The target was a TrbG/VirB9 family P-type conjugative transfer protein from Pseudomonadota.

Target sequence (possibly a single domain): LIIGYRIGARGRHAPAWTPERVFDDGSKTYIQFAPDLGTTEAPPLFVIGENKQAELVNYRVQGRYYVIDRLISVAELRLGSKKQEVVRIERQRDGRS

Starting minibinder: GILEKLKKLAKEFFGNNFKSFIEILENILYSSDDFVTFPVRHKGEEYHLNVMYSKDGDKVTVKMAADFLPPELKKELKEKVKEIVKNQ

A model of the two together, with the target as the first chain:
Amino acid sequence: LIIGYRIGARGRHAPAWTPERVFDDGSKTYIQFAPDLGTTEAPPLFVIGENKQAELVNYRVQGRYYVIDRLISVAELRLGSKKQEVVRIERQRDGRS
Amino acid sequence: GILEKLKKLAKEFFGNNFKSFIEILENILYSSDDFVTFPVRHKGEEYHLNVMYSKDGDKVTVKMAADFLPPELKKELKEKVKEIVKNQ
């Protein structure tokens, strides 16, 4: 069984800060950003629960990675207030990509 | 404005309460109308201290993910953020 992640921007154009990839090692989740991303574009991460409520989560920053100490089913990176840019991350099972 | 006050609070709070284990990394800070992020280092690991806040009349709401803080200090920081937001 291969586990992959779907990364989707909400708008017509992906934000410049869109992650290059998301993966896990069975215990931790890694979100990899582009190496040339400026430090002022570090979007906060939210986990989306089954009730569709967004919750803040703790994560570590290691270079261009966010490292979360658990597996995530649905998450969103959100930046901005009025015209909020959102990138959704969904963990996929059964080989769908 | 509010960002400057929150930055000052974070420096004072962490400088007074966690000298040996937590530091603010001032070179990464951003905000929106209802959100501010402070990069911090704790025991060699960099975290984002994410703070969401809102004000609706006299009602101020603050949420933060700061599990690296003891619960009582997290509560103290949260109340101080509420005071700053309330006075805006």

Every structure and binding outcome below was computed, and none was measured.

## Mutant 1

F35I+E46K ranked better than the starting design and became the incumbent, the best design so far. On binder strand 2, F35 had lain against target P44, F46 and L56, whereas the smaller isoleucine reached only P44. On strand 3, K46 reversed the charge but kept the backbone hydrogen bond to target V61. Binder D67 lost a backbone hydrogen bond to target N58. These contacts did not explain the gain, and neither swap could be credited alone.

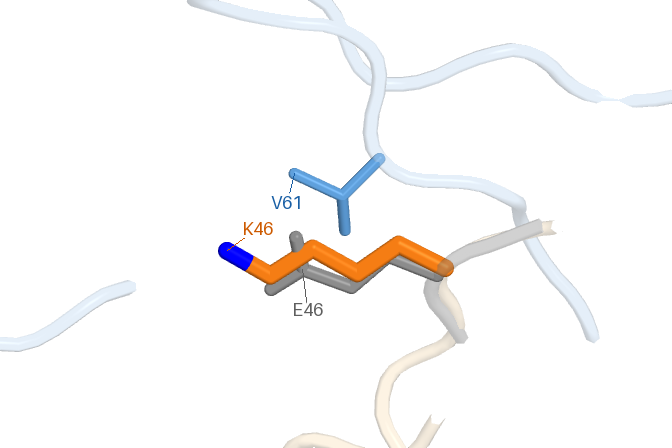
Binder E46K beside target V61, with the old side chain in gray, the new one in orange and the target in blue. Here and below, any dashes link polar atoms that lie close in one sampled model; a bond that most other predictions lack is treated as absent in the text.

## Mutant 2

L29E was predicted to bind more weakly than the incumbent. The leucine, on binder strand 1, had only grazed target A42, and the glutamate rested against target T40. Binder H48 gained contact with A42, while binder S32 left target S81. The new carboxylate found no charged partner, which may have made it a poor substitute for a hydrophobic side chain.

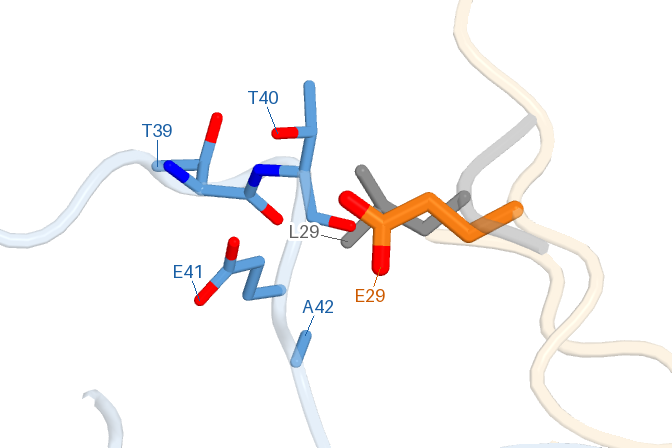
Binder L29E with target T39, T40, E41 and A42.

## Mutant 3

M64F+A65I, on binder strand 4, ranked far lower. F64 lacked even methionine's light touch on target L56, while I65 met the same target residues as alanine, L56, V57 and N58. Binder S32 and I35 lost contact with target S81 and P44, respectively, and binder A66 lost its backbone hydrogen bond to N58. The added bulk may have disturbed how the sheet sat.

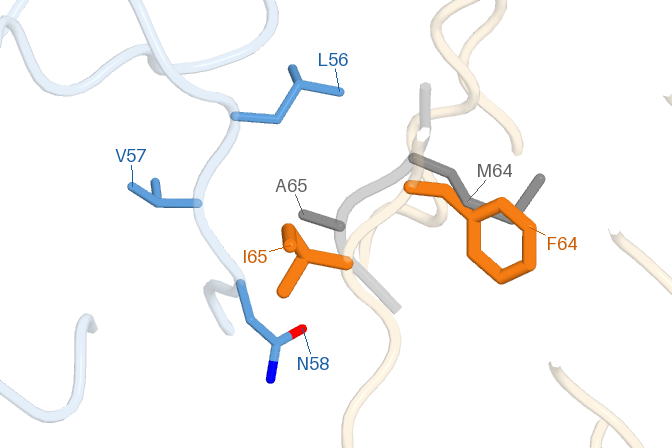
Binder M64F+A65I with target L56, V57 and N58.

## Mutant 4

S32Q+Y47L was computed to be strongly unfavorable, and no reliable complex emerged. In the incumbent, binder loop residue S32 sat against target G80 and S81, and Y47 on strand 3 lay against target R60. A longer side chain could have crowded the first site, or removing the ring could have cost the second.

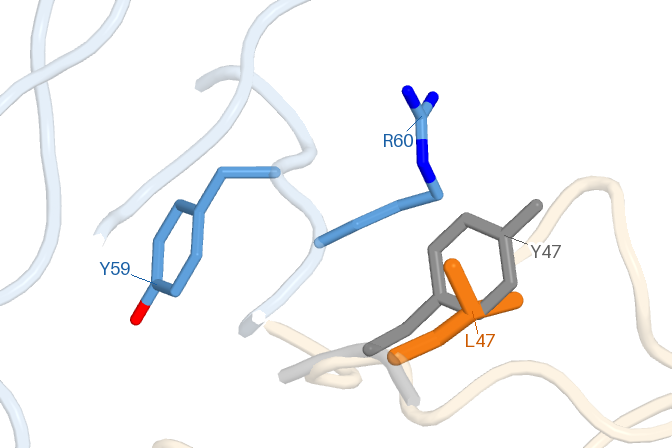
Binder Y47L with target Y59 and R60.

## Mutant 5

With I35S+N50W, the design ranked far worse and could not be placed on the target with confidence. Binder I35 had touched target P44, while N50 on strand 3 had contacted target P44 and L56 and hydrogen-bonded to Y59. Serine removed hydrophobic surface and tryptophan demanded much more room, so either could have spoiled the fit.

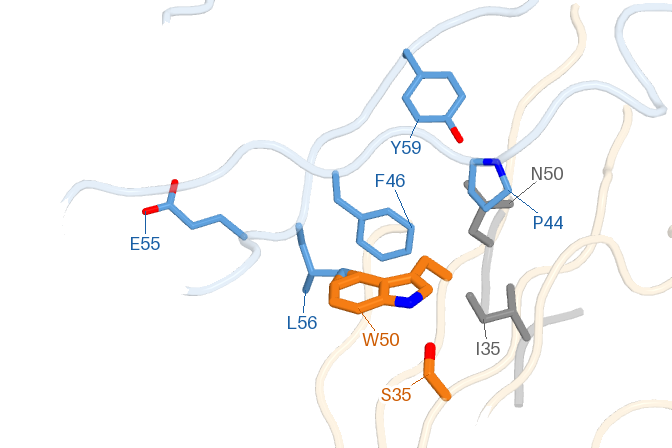
Binder I35S+N50W with target P44, F46, E55, L56 and Y59.

## Mutant 6

I35L+A65F ranked lower than the incumbent. The pose shifted, with binder L35 meeting target F46 and L56 instead of P44, and binder F65 keeping alanine's neighbors, target L56, V57 and N58. Binder L29 gained a backbone hydrogen bond to target G80, and binder Y30 reached target F46 and R78. However, binder S32 left target S81, and binder E45 lost its salt bridge to target R60. The new contacts apparently did not repay the rearrangement.

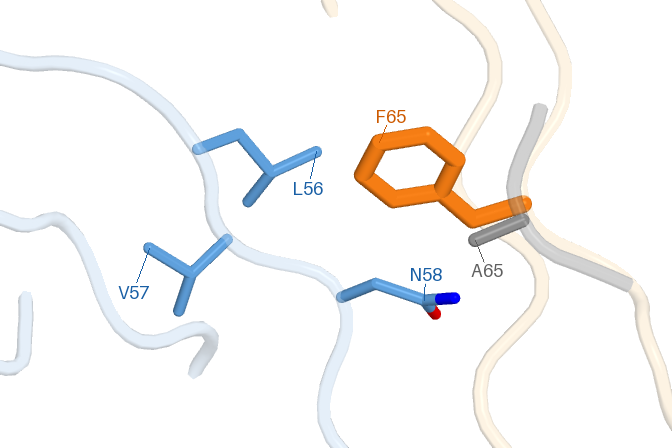
Binder A65F with target L56, V57 and N58, the old binder laid onto the new pose.

## Mutant 7

Y47K alone was predicted to bind far more weakly, and its placement was uncertain. The swap replaced an aromatic ring lying against target R60 with a positive charge that arginine would repel. Since the mutant carrying leucine here had also lacked a reliable pose, loss of the ring was a plausible common cause.

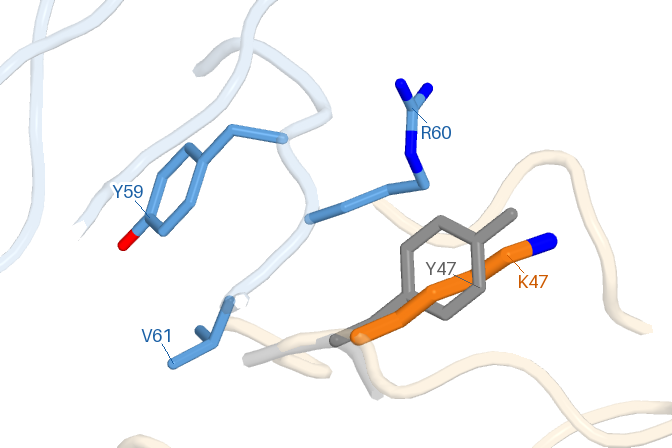
Binder Y47K with target Y59, R60 and V61.

## Mutant 8

E45D ranked about the same, and the incumbent was retained. The shorter acid on binder strand 3 still touched target R60 but no longer formed the salt bridge, while binder S31 gained a hydrogen bond to the backbone of target A42. Either the salt bridge contributed little or the new bond offset its loss.

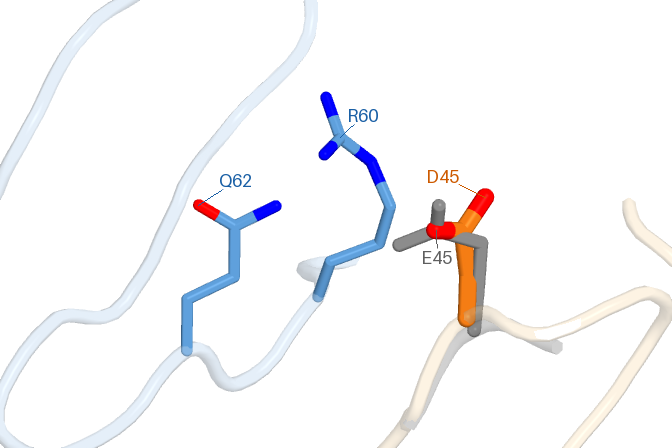
Binder E45D with target R60 and Q62.

## Mutant 9

Y30D+I35L ranked far worse, yielding no dependable binding mode. Binder Y30, on strand 1, had brushed target E41, so an aspartate there might have met a like charge. Binder I35 had contacted target P44. Leucine at 35 had allowed a pose in mutant 6, which cast suspicion on Y30D without isolating it.

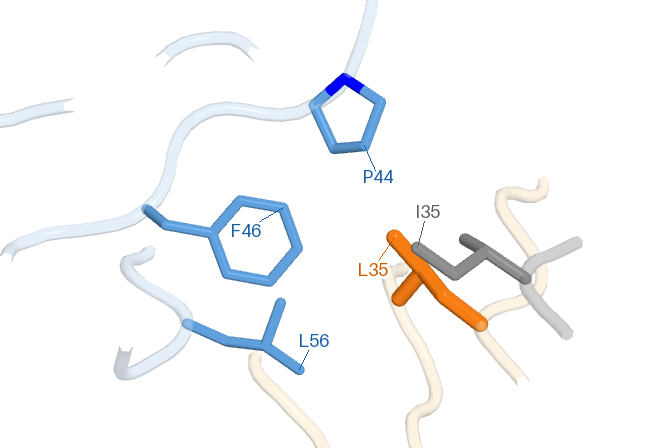
Binder I35L with target P44, F46 and L56.

## Mutant 10

L29M+D33S was computed to be unfavorable. Methionine, like leucine, only skimmed target A42. In the binder loop, D33 had hydrogen-bonded to target S81, but the shorter, neutral serine hardly reached it. Binder S32 also left S81, although binder D67 regained its backbone hydrogen bond to target N58. A looser hold on S81 was one possible cause.

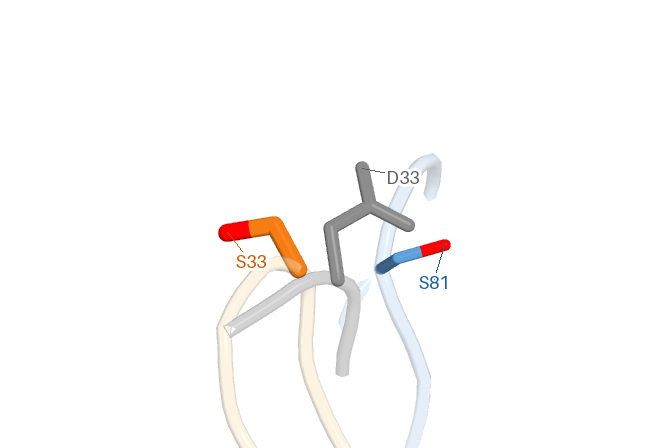
Binder D33S with target S81, the old binder laid onto the new pose.

## Mutant 11

For D33N+A66L the ranking was far lower, and the complex was not confidently modelled. Both swaps affected hydrogen-bonding loop residues: binder D33 had bonded to target S81, and the backbone of binder A66 to target N58. Asparagine removed a charge and leucine added bulk beside a backbone contact, but their effects could not be separated.

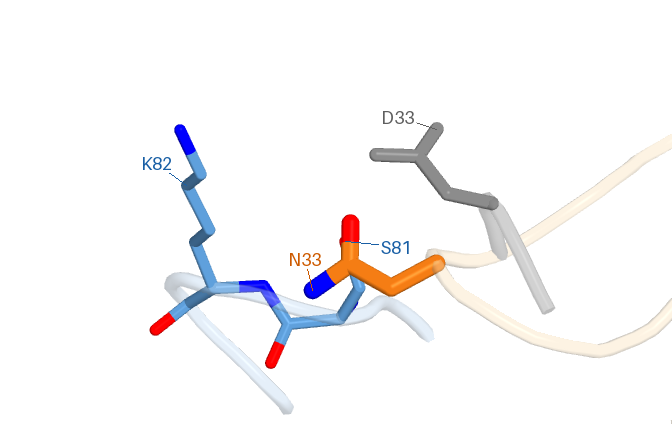
Binder D33N with target S81 and K82, the mutant laid onto the earlier design's pose.

## Mutant 12

Y30L+A66R ranked worse than the incumbent. Binder L30 made no consistent target contact, where tyrosine had grazed E41, and binder R66 kept only a faint contact with target N58 in place of the backbone hydrogen bond. Binder S32, A65 and D67 also came away from target S81, L56 and N58, respectively. The long arginine may have unsettled its loop, although Y30L could have contributed.

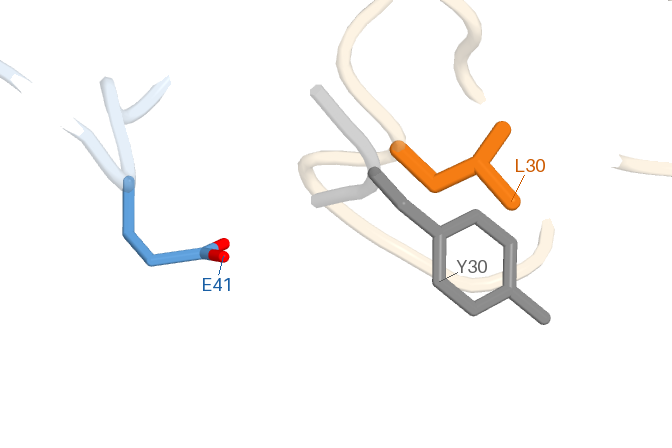
Binder Y30L with target E41.

## Mutant 13

Weaker binding was predicted for D33F. The phenylalanine gave up aspartate's hydrogen bond to target S81 and only brushed target Q84. Binder S32 gained a hydrogen bond to the backbone of target G80, apparently without making up the loss. Together with the serine and asparagine mutants, this suggested that a carboxylate best suited this polar loop in the incumbent's pose.

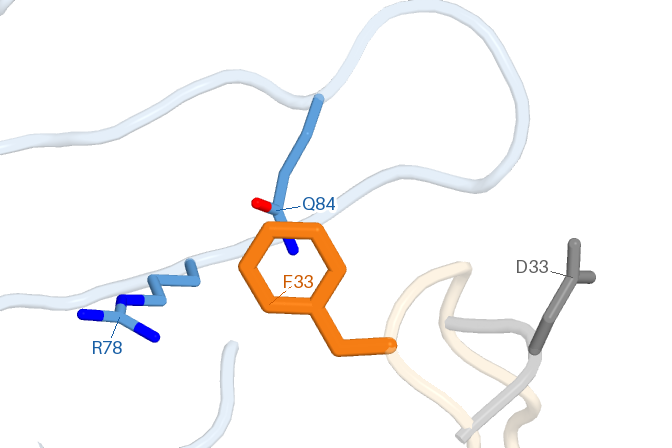
Binder D33F with target R78 and Q84, the old binder laid onto the new pose.

## Mutant 14

N50S ranked higher and became the incumbent, carrying F35I+E46K with it. The serine kept contact with target L56 but gave up asparagine's contact with target P44 and its hydrogen bond to Y59, and binder S32 left target S81. Lost contacts alone did not explain a gain. A smaller residue may have let the sheet settle more comfortably, consistent with the poor result of the mutant carrying tryptophan here.

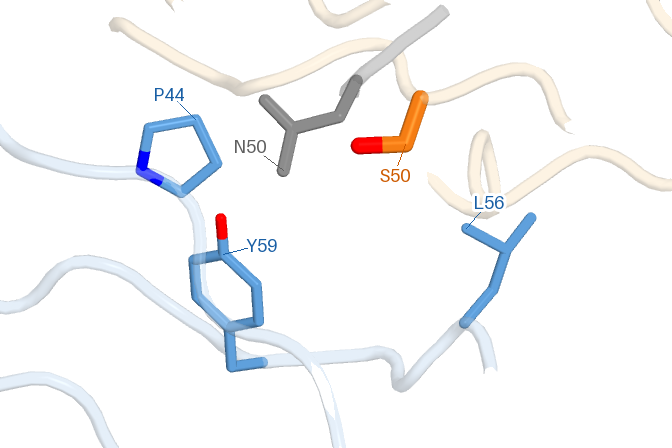
Binder N50S with target P44, L56 and Y59.

## Mutant 15

L29E+D56K was computed to be highly unfavorable. In the new incumbent, binder L29 nestled against target P44 and L79 and shared a backbone hydrogen bond with G80, whereas glutamate only grazed L79 and G80. The pose shifted, and binder S31 also lost its backbone bond to G80, although binder D67 gained one to target N58. Binder position 56, on strand 3, had no lasting target contact with either side chain. As L29E had already ranked worse alone, a charge in place of this hydrophobic residue was the likelier cause.

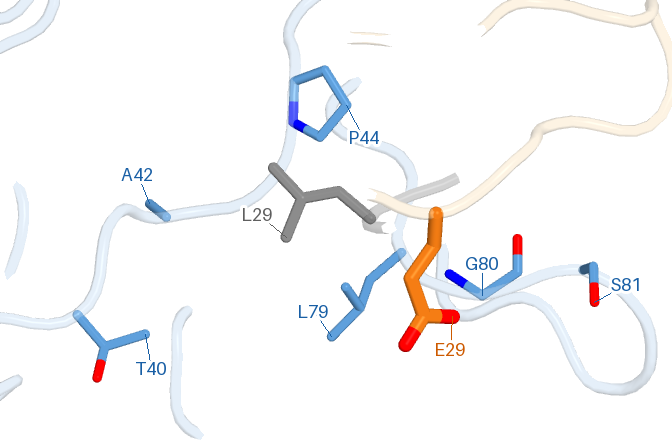
Binder L29E with target T40, A42, P44, L79, G80 and S81.

## Mutant 16

M52V+D67Q ranked far below the incumbent and gave no trustworthy pose. Binder M52, on strand 3, had stretched across target E55 and L56, and binder loop residue D67 had hydrogen-bonded to target N58. The short, branched valine may have lacked methionine's reach, and the longer, neutral glutamine may have misplaced the hydrogen bond. Neither was tested alone.

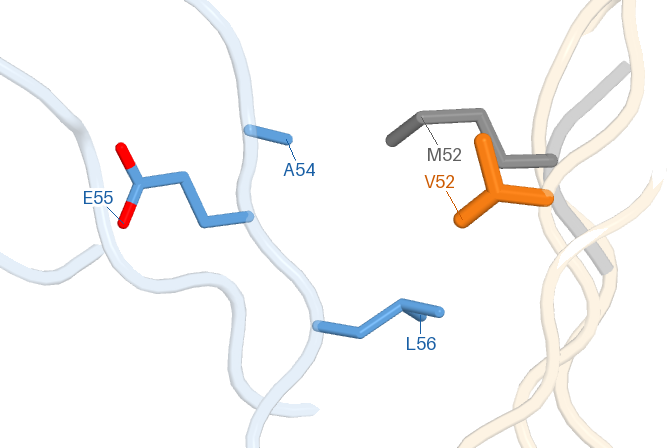
Binder M52V with target A54, E55 and L56.

## Mutant 17

G1S+Y53W was predicted to bind more tightly, and both swaps were carried into the new incumbent. Neither the binder's N-terminal residue nor position 53 on strand 3 held a persistent target contact, before or after. The contacts therefore offered no explanation, although an indirect effect through the binder's own fold was possible.

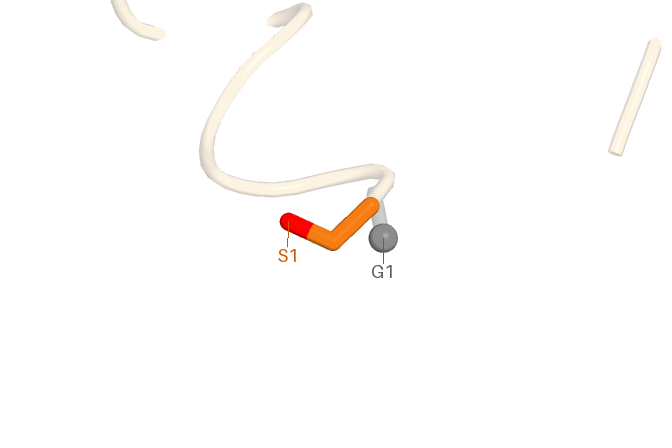
Binder G1S, with no target residue close enough to be drawn.

## Mutant 18

I35V ranked far worse than the incumbent. Binder I35 now lay against target F46, and valine kept that contact, so the identity of the partner did not account for the large drop. Valine is a carbon shorter and may have filled the space beside the ring less well. The unfavorable mutants carrying leucine or serine were also consistent with a need for isoleucine's shape, though each included another swap.

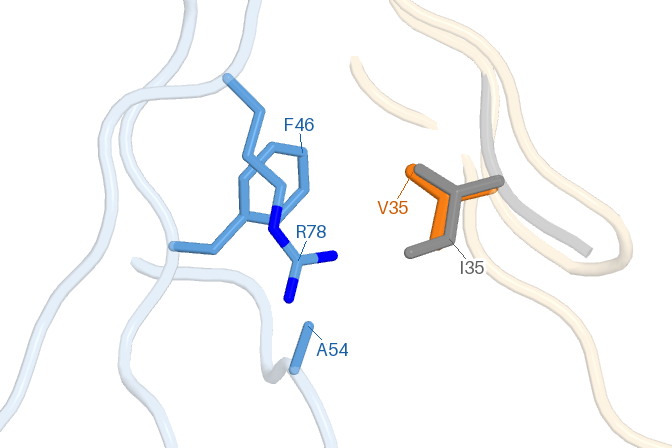
Binder I35V with target F46, A54 and R78.

## The resulting design

The best design overall was mutant 17, which carried G1S+F35I+E46K+N50S+Y53W. It ranked far better than the starting design, and its interface was predicted with confidence.

Final minibinder: SILEKLKKLAKEFFGNNFKSFIEILENILYSSDDIVTFPVRHKGEKYHLSVMWSKDGDKVTVKMAADFLPPELKKELKEKVKEIVKNQ

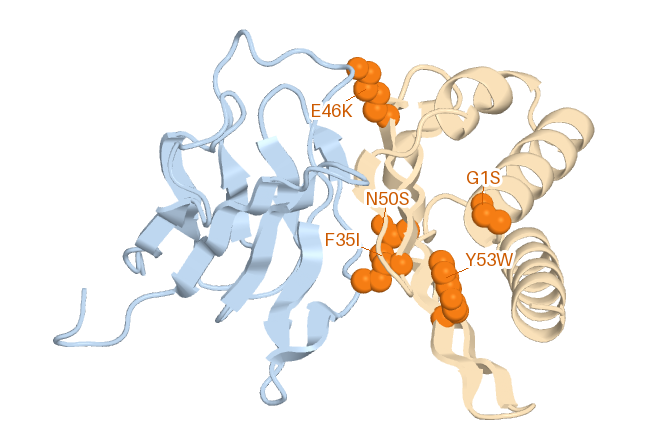
The whole final complex, with the target in pale blue, the binder in pale orange and the side chains that differ from the start as orange spheres.

The predictions favored a binder sheet that covered target P44, F46, L56 and L79 with well-fitted, largely hydrophobic side chains. Binder L29 lay against P44 and L79, and the ring of binder Y30 spanned P44, F46, R78, L79 and Q84. Isoleucine at binder position 35 met F46, with T37 against P44. Target L56 was covered by the small S50 and A65 and the long, flexible M52 of the binder.

Around this patch, the favored design supplied hydrogen bonds. The backbones of binder L29 and S31 paired with target G80, and S31 also bonded to target S81 and Q84. Binder K46, H48 and D67 bonded to target T39, Y59 and N58, respectively. Tyrosine at binder position 47 and aspartate at 33 were worth keeping in the earlier pose, although neither was among the final interface contacts.

The single swaps argued against an acid at binder position 29, phenylalanine at 33, valine at 35 and lysine at 47. With less certainty, the paired swaps argued for avoiding bulk at 50 and 64 to 66, and for leaving Y30, M52 and D67 in place. Overall, the predictions favored close fit over larger side chains or extra contacts.